Designing a minibinder against a Bacteroidota HEAT repeat protein

The surface this binder covers is built mostly from helices and the loops between them, with hydrophobic side chains lying among charged and polar ones. It belongs to our target, a HEAT repeat domain-containing protein from Bacteroidota.

The target sequence: MGILKKIFGKKAVVVEKTTPKASEYLIDIDPNSDSLSKAFKDFYQNHFINAYGLSRNEVDTYFFDSMSENDKEIAKRLIRQNLRLRQSHLFKAAGILKDKEALPILYDQLNTNTDLSWLLVIGQAIWRINGDDIYSKLLRQLKEHSSDTMREAHFDQIVDLKNKESIEMLFSYLSDKSRLVQSMAISKLNFLSAGKHEQKQRYDKEYFMSKKTDEKFKNDLLVNLRKII

The starting design, a helical minibinder of 81 residues: MVSEEELEKKKVRVAARLASAPGGEREKTLKEAKKLVRKMIKNGYSEEKIEKFAEELIRYAGFQSAADKLIFIYEEEKEKQ

Co-folded model of the target and the binder:
């Protein structure tokens, strides 16, 4: 029971050489203070104490949903102070907390990196804060990646945009050279068509290709996307 | 050849990796999933059992992409039989 929850609560983007020593973190609070909520202490344990890479890339919305505004401001400050350590879970947390004060640091990191997987993590954080379309541009650039597992790995991120671009990108993958990528796009389009997950897919590639220029059909998919996800 | 108990243990491990594998390990994880699916087919696992496994992935993590990959792998390996 607990192992499956731990596993499914983790989404990891592995960054090479990535666990900072405790001495490298800038911690300017007493993390054991009685004035800090349980939610804050759980966040602190997850992001600053737990050394396992997979767990530190998972951000549970319960942490932030249960924090007071004061606790959130403390969390934002701790995250900002440590973004220099280039930990993907901290970039993700800054985005989820919509920390506008992190933006200069995030843009600097974006402009000094060349690794697309890193750029996607940073770009998502920026997009969550201010809606900058650089993230959708990075997702489109992924379409040209030579590895089919890299091309399809970010379909959940494409769907998470929850806009018309999400739909257009999925349709563009129907003609991908990889059967894996095609299959994943078909699966996402079936999910959106039904409005829920179904054991058997209703429609095949040819059905969706026939709808590629049908703007009403694509708008109906977008309505479903915004309701379900 | 391989016991059902051993297959069930590997099923859990492969599910965990499909749901959470680091970016640099995605290709390796896909290969591991292919090997497991081949063994499941050879040991007589029905399409129903494979679909139940995919449902468990969705239920526990909401990772539809991992479940969809498993179904894709199953269909690919079944065609080879």
């Amino acid at each position: 029971m607990g192992i499956l929850k731990k596993i499914f609560g983790k989404k990891a983007v592995v960054v090479e050489k990535t666990t900072p020593k405790a001495s490298e973190y800038l911690i300017d609070i007493d993390p054991n203070s009685d004035s800090l909520s349980k939610a804050f202490k759980d966040f602190y344990q997850n992001h600053f104490i737990n050394a396992y890479g997979l767990s530190r890339n998972e951000v549970d919305t319960y942490f932030f949903d249960s924090m007071s505004e004061n606790d959130k401001e403390i969390a934002k400050r701790l995250i900002r102070q440590n973004l220099r350590l280039r930990q993907s879970h901290l970039f993700k947390a800054a985005g989820i907390l919509k920390d506008k004060e992190a933006l200069p640091i995030l843009y600097d990191q974006l402009n000094t990196n060349t690794d697309l997987s890193w750029l996607l993590v940073i770009g998502q954080a920026i997009w969550r804060i201010n809606g900058d379309d650089i993230y959708s541009k990075l997702l489109r650039q992924l379409k040209e990646h030579s590895s089919d597992t890299m091309r399809e790995a970010h379909f959940d991120q494409i769907v998470d945009l929850k806009n018309k671009e999400s739909i257009e990108m999925l349709f563009s993958y129907l003609s991908d050279k990889s059967r894996l990528v095609q299959s994943m796009a078909i699966s996402k389009l079936n999910f959106l068509s039904a409005g829920k997950h179904e054991q058997k897919q209703r429609y095949d590639k040819e059905y969706f290709m026939s709808k590629k220029t049908d703007e009403k059909f694509k708008n109906d998919l977008l309505v479903n996307l915004r309701k379900i996800i | 050849m391989v016991s059902e108990e051993e297959l069930e243990k590997k099923k859990v491990r492969v599910a965990a990796r499909l749901a959470s594998a680091p970016g640099g390990e995605r290709e390796k994880t896909l290969k591991e999933a292919k090997k497991l699916v081949r063994k499941m087919i050879k040991n007589g696992y029905s399409e129903e059992k494979i679909e139940k496994f995919a449902e468990e992935l969705i239920r526990y993590a909401g990772f539809q992409s991992a479940a969809d990959k498993l179904i894709f792998i199953y269909e690919e390996e079944k065609e080879k039989q």

Every structure and binding outcome here is a model's prediction, and none comes from an experiment. Each mutant is made from the best design so far, called the baseline, and compared with it. A mutant that ranks higher becomes the baseline; otherwise its mutations are dropped. Mutated residues are always the binder's.

1. Q: What happens with methionine in place of Leu30 and arginine in place of Gln64? Leu30, in helix 2, grazes target Thr149 and Leu180, while Gln64, in helix 4, hydrogen-bonds to target His197. A: The mutant scores above the start and becomes the baseline. The binder shifts, Met30 rests against target Leu180, Arg64 lies on target Phe191, and binder Glu27 gains a hydrogen bond to target Ser147. Longer side chains may reach these hydrophobic surfaces more easily, though neither mutation can be credited alone.

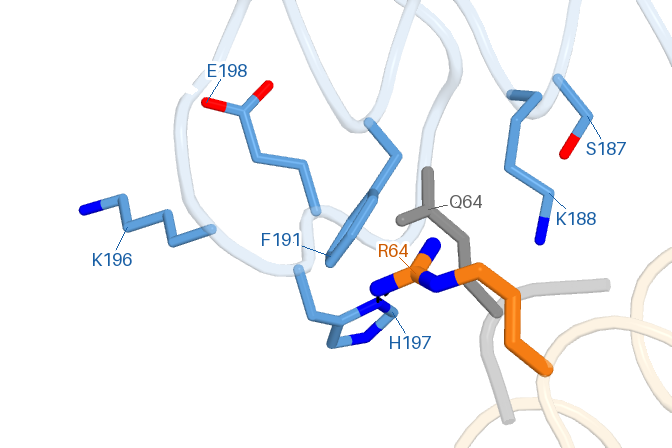
Arginine in place of Gln64 near target Phe191 and His197, with the old side chain gray, the new one orange and target residues blue. Dashes in these pictures mark polar contacts in a single prediction; the discussion ignores those that don't recur across predictions.

2. Q: How about isoleucine in place of Pro22 and tyrosine in place of Arg26? Pro22 sits in a loop without lasting target contact, and Arg26, in helix 2, leans on target Ala153. A: The pair is predicted to be advantageous, and both are kept. Ile22 meets target Ser117 and Trp118, while Tyr26 covers target Thr149, Met150 and Ala153. Binder Ser65 gains a hydrogen bond to target Lys188 as binder Asp68 loses one to target Ser187. Burying more nonpolar surface is the likely benefit.

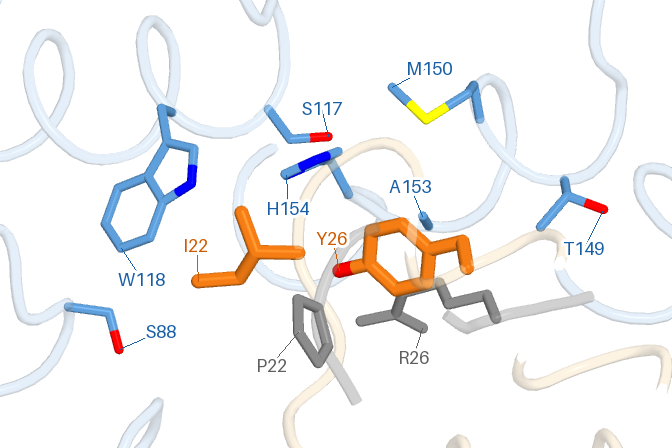
Isoleucine in place of Pro22 and tyrosine in place of Arg26, with target Trp118, Met150 and Ala153.

3. Q: What do you expect from asparagine in place of Ala16 and tyrosine in place of Phe63? Ala16, in helix 1, brushes target Phe8, and the loop residue Phe63 presses against that same ring. A: This mutant ranks higher and is carried forward. Neither new residue holds a steady target contact. The binder repositions, its Val12 leaves target Phe8, and its Ser20 gains a backbone hydrogen bond to target Asn57. These contacts do not clearly explain the gain.

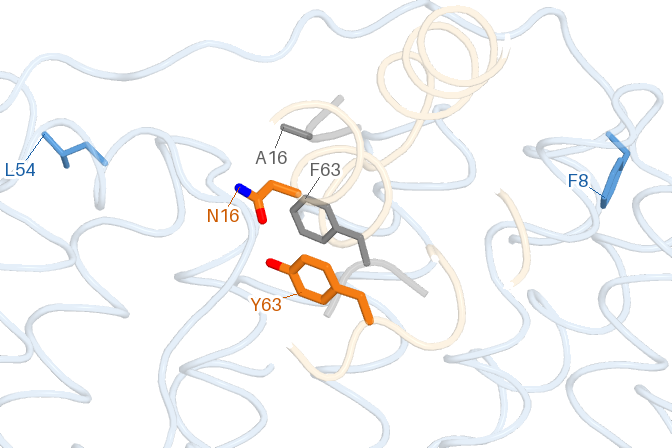
Asparagine in place of Ala16 and tyrosine in place of Phe63, with target Phe8 and Leu54.

4. Q: Where does aspartate in place of Glu25, with isoleucine in place of Glu51, leave us? Glu25, in helix 2, forms a salt bridge with target Lys17 and a hydrogen bond with target Asn57. Glu51, in helix 3, just reaches target Lys200. A: The mutant scores below the baseline. Ile51 settles against target Gln199, but Asp25 only skims Lys17. Aspartate keeps the charge yet may be too short for glutamate's interactions.

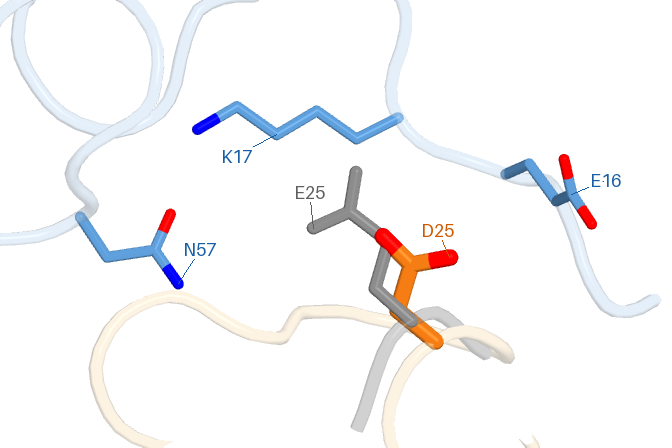
Aspartate in place of Glu25, beside target Lys17 and Asn57.

5. Q: What follows from tyrosine in place of Ser20 and tryptophan in place of Ser65? Ser20, in helix 1, has its backbone bond to target Asn57, and Ser65, in helix 4, hydrogen-bonds to target Asp156 and Lys188. A: The design ranks lower. Tyr20 contacts target Arg56, while Trp65 bonds to Asp156 and lies against target Lys188 and Phe191. Binder Asp68 regains its bond to target Ser187. These additions perhaps fail to repay the hydrogen bonds lost to Asn57 and Lys188.

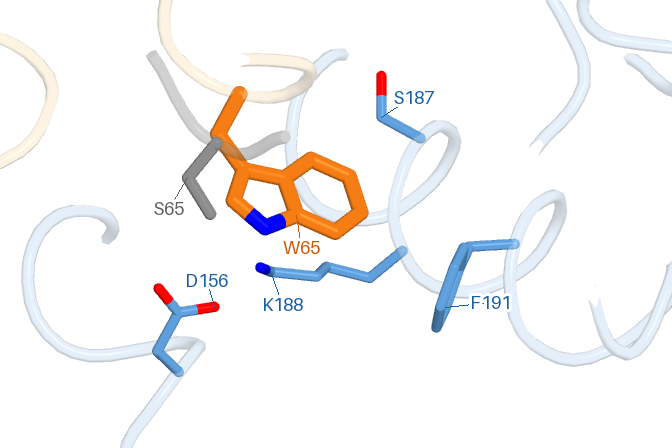
Tryptophan in place of Ser65, among target Asp156, Lys188 and Phe191.

6. Q: What about glutamate in place of Met30 and leucine in place of Phe72? Met30 touches target Thr149 and Leu180, and Phe72, in helix 4, nestles among target Arg179, Leu180, Ser183 and Met184. A: Together they are predicted to be very damaging. The binder can no longer be placed with confidence. A charge and a smaller side chain, both beside Leu180, plausibly spoil a shared hydrophobic patch.

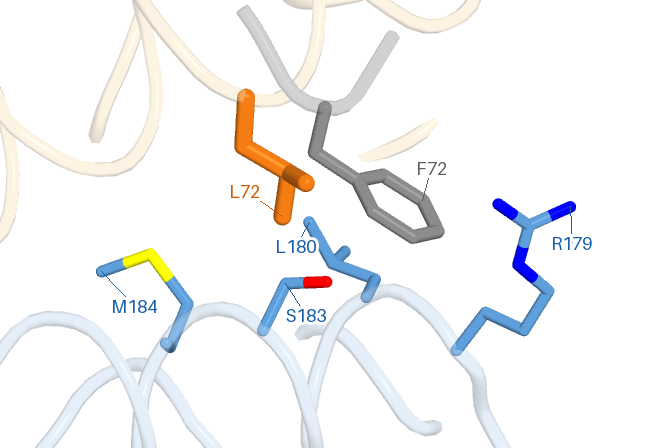
Leucine in place of Phe72, with target Arg179, Leu180, Ser183 and Met184.

7. Q: How does the binder fare with arginine in place of Lys69 and glutamate in place of Phe72? Lys69, in helix 4, makes a salt bridge with target Glu152, and Phe72 covers the patch around target Leu180. A: It falls far below the baseline, and no reliable arrangement emerges. Arginine preserves the positive charge, so suspicion falls more on burying glutamate, although the two effects are not separated.

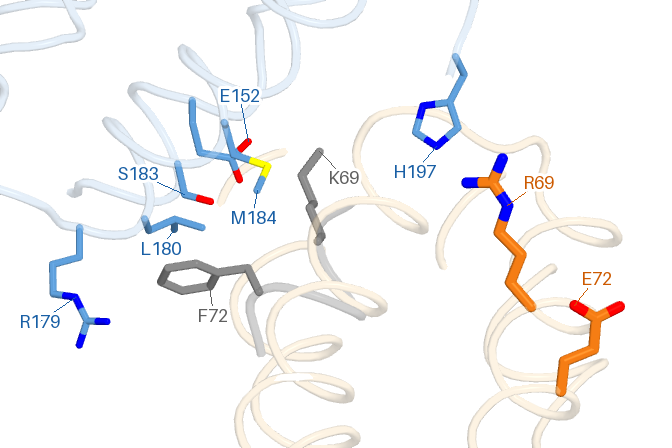
Arginine in place of Lys69 and glutamate in place of Phe72, overlaid on the baseline pose near target Glu152 and Leu180.

8. Q: What if two starting residues return, arginine in place of Tyr26 and leucine in place of Met30? Tyr26 now lies on target Thr149 and Ala153 and hydrogen-bonds to target Glu152; Met30 meets target Thr149 and Leu180. A: The mutant ranks far lower, with its placement uncertain. The starting design accommodates both residues, so the shifted binder may have come to depend on tyrosine, methionine or both.

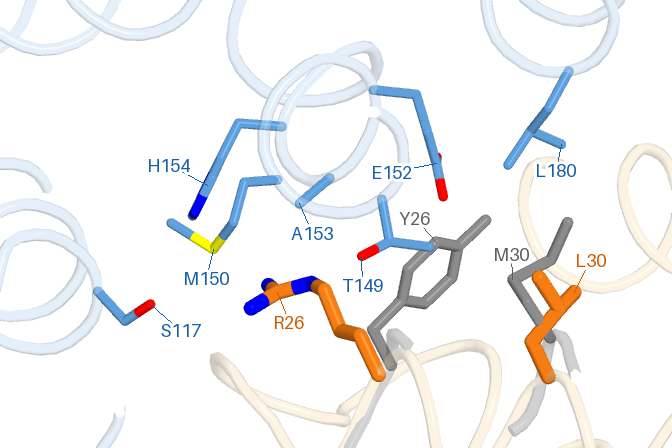
Arginine in place of Tyr26 and leucine in place of Met30, near target Thr149, Ala153 and Leu180.

9. Q: What comes of arginine in place of Glu51 and asparagine in place of Phe72? Glu51 has only a glancing contact with target Lys200, while Phe72 sits against target Leu180 and Met184. A: The prediction is severe damage, with no dependable model of the complex. A small polar amide is probably a poor substitute for a ring on this nonpolar surface, though the charge reversal could contribute.

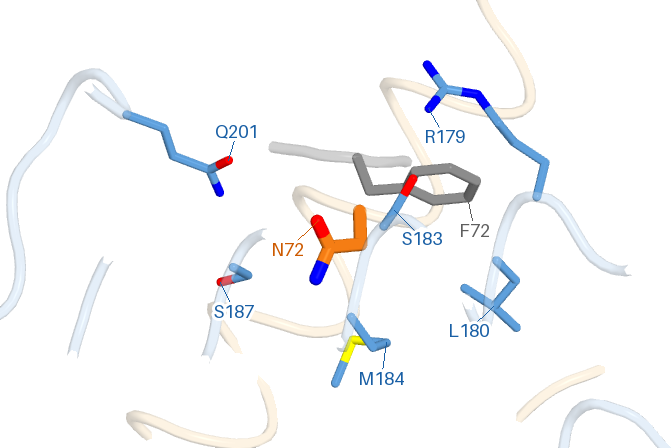
Asparagine in place of Phe72, facing target Arg179, Leu180 and Met184.

10. Q: How would you rank leucine in place of Glu55 with alanine in place of Glu79? Glu55, in helix 3, grazes target Gln199, and Glu79, in helix 4, forms a salt bridge with target Arg179. A: It ranks much lower. The binder moves, and neither new side chain keeps in touch with the target, although binder Tyr26 picks up target Met150. The lost salt bridge, an exposed leucine or the movement could each be responsible.

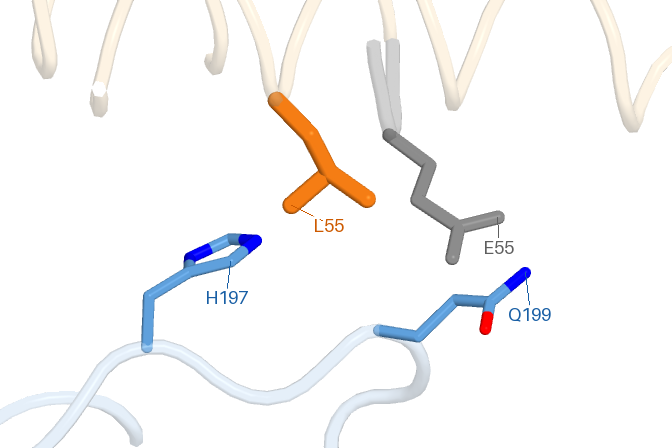
Leucine in place of Glu55, with target His197 and Gln199.

11. Q: What is the effect of serine in place of Met30 and methionine in place of Phe72? Both old residues contact target Leu180, from helices 2 and 4 respectively. A: This mutant scores far below the baseline and lacks a trustworthy pose. Methionine is hydrophobic but has no flat ring, and serine is short and polar, so the patch is probably left poorly covered.

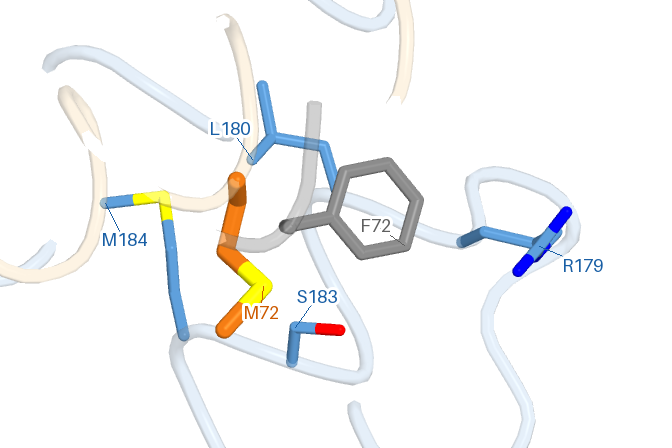
Methionine in place of Phe72, beside target Leu180, Ser183 and Met184.

12. Q: And leucine in place of Glu51 with phenylalanine in place of Asp68? Glu51 skims target Lys200, and Asp68, in helix 4, rests on target Met184 and Ser187. A: The combination is predicted to be highly damaging, leaving the binder's position unresolved. A ring might seem to suit Met184, but there may be too little room for one here.

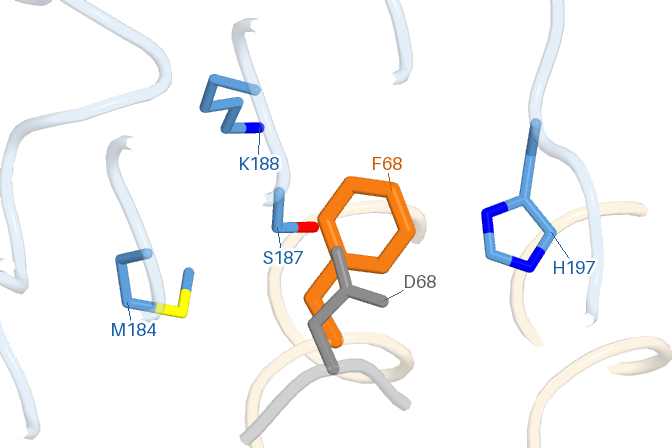
Phenylalanine in place of Asp68, near target Met184 and Ser187.

13. Q: What happens with arginine in place of Ala19 and isoleucine in place of Lys69? Ala19, in helix 1, lightly touches target Glu58, and Lys69 pairs with target Glu152. A: The design ranks far lower, and the model cannot settle on a complex. Isoleucine cannot balance the charge of Glu152, which may outweigh any attraction between Arg19 and Glu58.

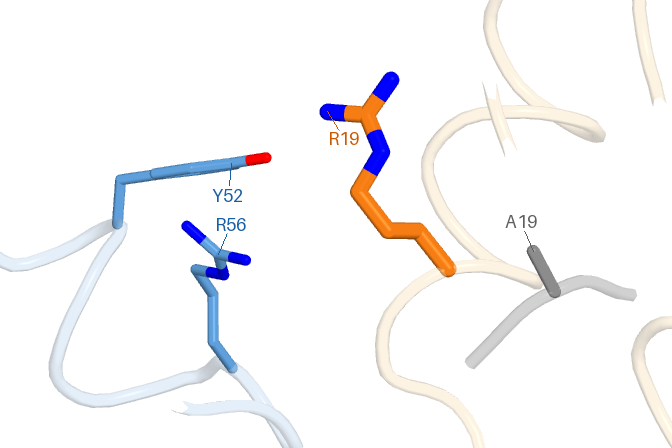
Arginine in place of Ala19, overlaid on the baseline pose near target Tyr52 and Arg56.

14. Q: How do glutamate in place of Ala19 and tyrosine in place of Lys69 compare with the baseline? The old contacts are again with target Glu58 and Glu152. A: They score far below it, with no credible placement. Opposite charges at position 19 give the same outcome, which suggests that losing Lys69 is the common cause.

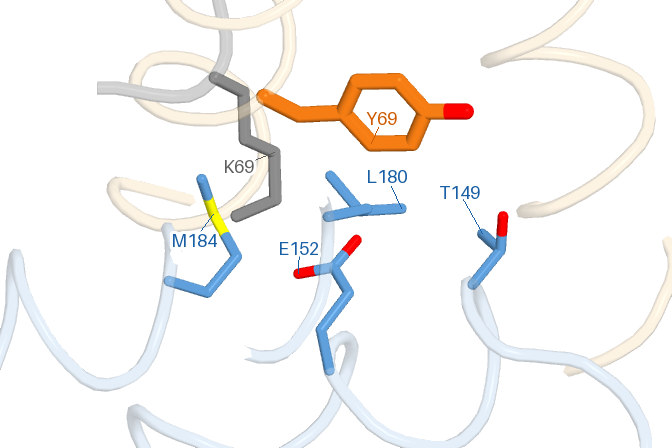
Tyrosine in place of Lys69, with target Glu152, Leu180 and Met184.

15. Q: What do you make of serine in place of Ile22 and leucine in place of Asp68? In this baseline, Ile22 leans on target Asn57, and Asp68 on target Met184 and Ser187. A: Heavy damage is predicted, and the binding geometry becomes uncertain. Position 68 may again be rejecting a larger hydrophobic residue, but lost packing in the loop is also plausible.

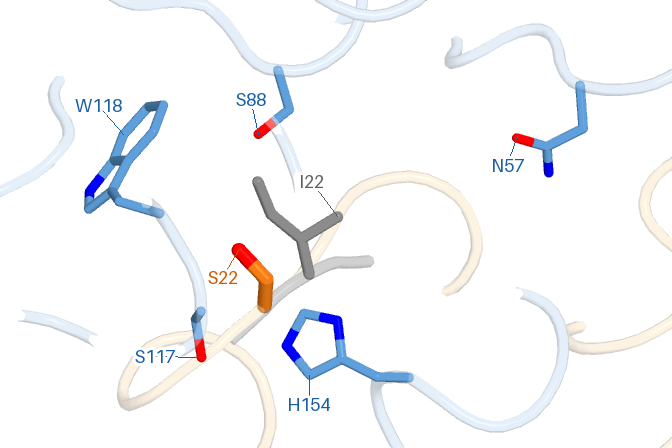
Serine in place of Ile22, near target Asn57, Ser117 and Trp118.

16. Q: Where does alanine in place of Ser65, with valine in place of Lys69, land? Ser65 hydrogen-bonds to target Asp156 and Lys188, and Lys69 bridges to target Glu152. A: It scores far below the baseline, without a convincing pose. Neither replacement has a polar side chain, so these target charges are probably left short of partners.

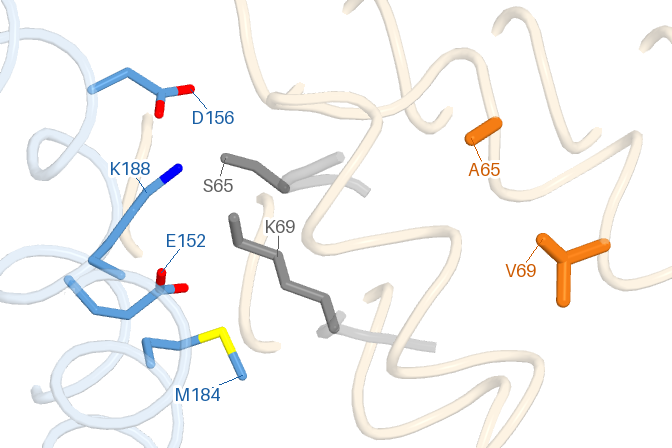
Alanine in place of Ser65 and valine in place of Lys69, overlaid on the baseline pose near target Glu152, Asp156 and Lys188.

17. Q: What does valine in place of Arg64 do by itself? The arginine lies against target Phe191 and His197. A: The mutant ranks lower. Val64 keeps His197 but loses Phe191, and the binder shifts. Its Tyr26 and Ala61 reach target Met150 and Phe8 respectively, while its Ser20 loses the bond to target Asn57 and its Asp68 leaves target Ser187. Arginine's reach to Phe191 seems to help hold the binder in position.

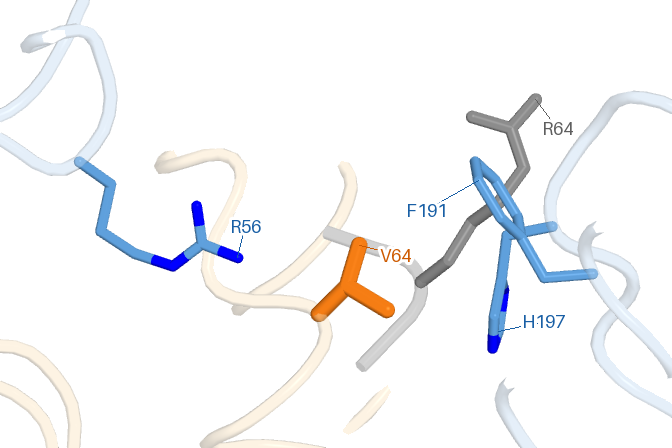
Valine in place of Arg64, with target Arg56, Phe191 and His197.

18. Q: What does glutamine in place of Glu79 do by itself? The glutamate forms a salt bridge with target Arg179. A: The mutation is predicted to be advantageous and is kept. Gln79 only brushes Arg179, binder Tyr26 gains target Met150, and binder Ile58 leaves target His197. The bridge appears dispensable, perhaps because binder Glu76 also pairs with Arg179, so its loss alone is unlikely to explain mutant 10. The gain itself is unexplained, since the Met150 contact also appears in lower-ranking mutants.

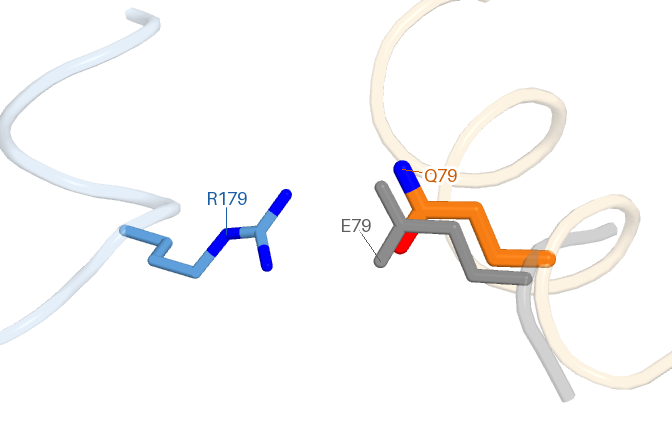
Glutamine in place of Glu79, beside target Arg179.

Mutant 18 is the best design overall, ranking far higher than the start with a confidently predicted interface. It carries the new residues Asn16, Ile22, Tyr26, Met30, Tyr63, Arg64 and Gln79.

Its sequence: MVSEEELEKKKVRVANRLASAIGGEYEKTMKEAKKLVRKMIKNGYSEEKIEKFAEELIRYAGYRSAADKLIFIYEEEKQKQ

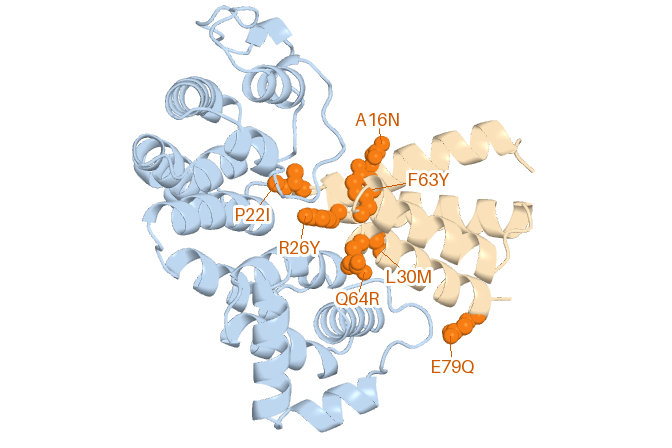
The final complex, with the target pale blue, the binder pale orange and side chains that differ from the start as orange spheres.

What, then, does this target want? The predictions favor an interface centered on binder helix 4. Aromatic Phe72 covers target Arg179, Leu180 and Ser183, positive Lys69 pairs with target Glu152, and negative Glu76 pairs with Arg179. Small, polar Ser65 bonds to target Asp156 and Lys188, compact Asp68 fits against target Met184 and Ser187, and long Arg64 reaches target Phe191, despite the like charge of target Arg202 nearby.

Beside that helix, the predictions favor nonpolar packing: binder Ile22 on target Trp118 and Val121, Tyr26 on target Met150 and Ala153, and Met30 on target Thr149 and Leu180. They also prefer neutral glutamine to glutamate at position 79.

They disfavor replacing Phe72 or Lys69, putting large hydrophobic residues at 65 or 68, and shortening Glu25 or Arg64. Of these warnings, only the one for Arg64 rests on a single mutation; the others are inferred from pairs, most consistently for Phe72 and Lys69.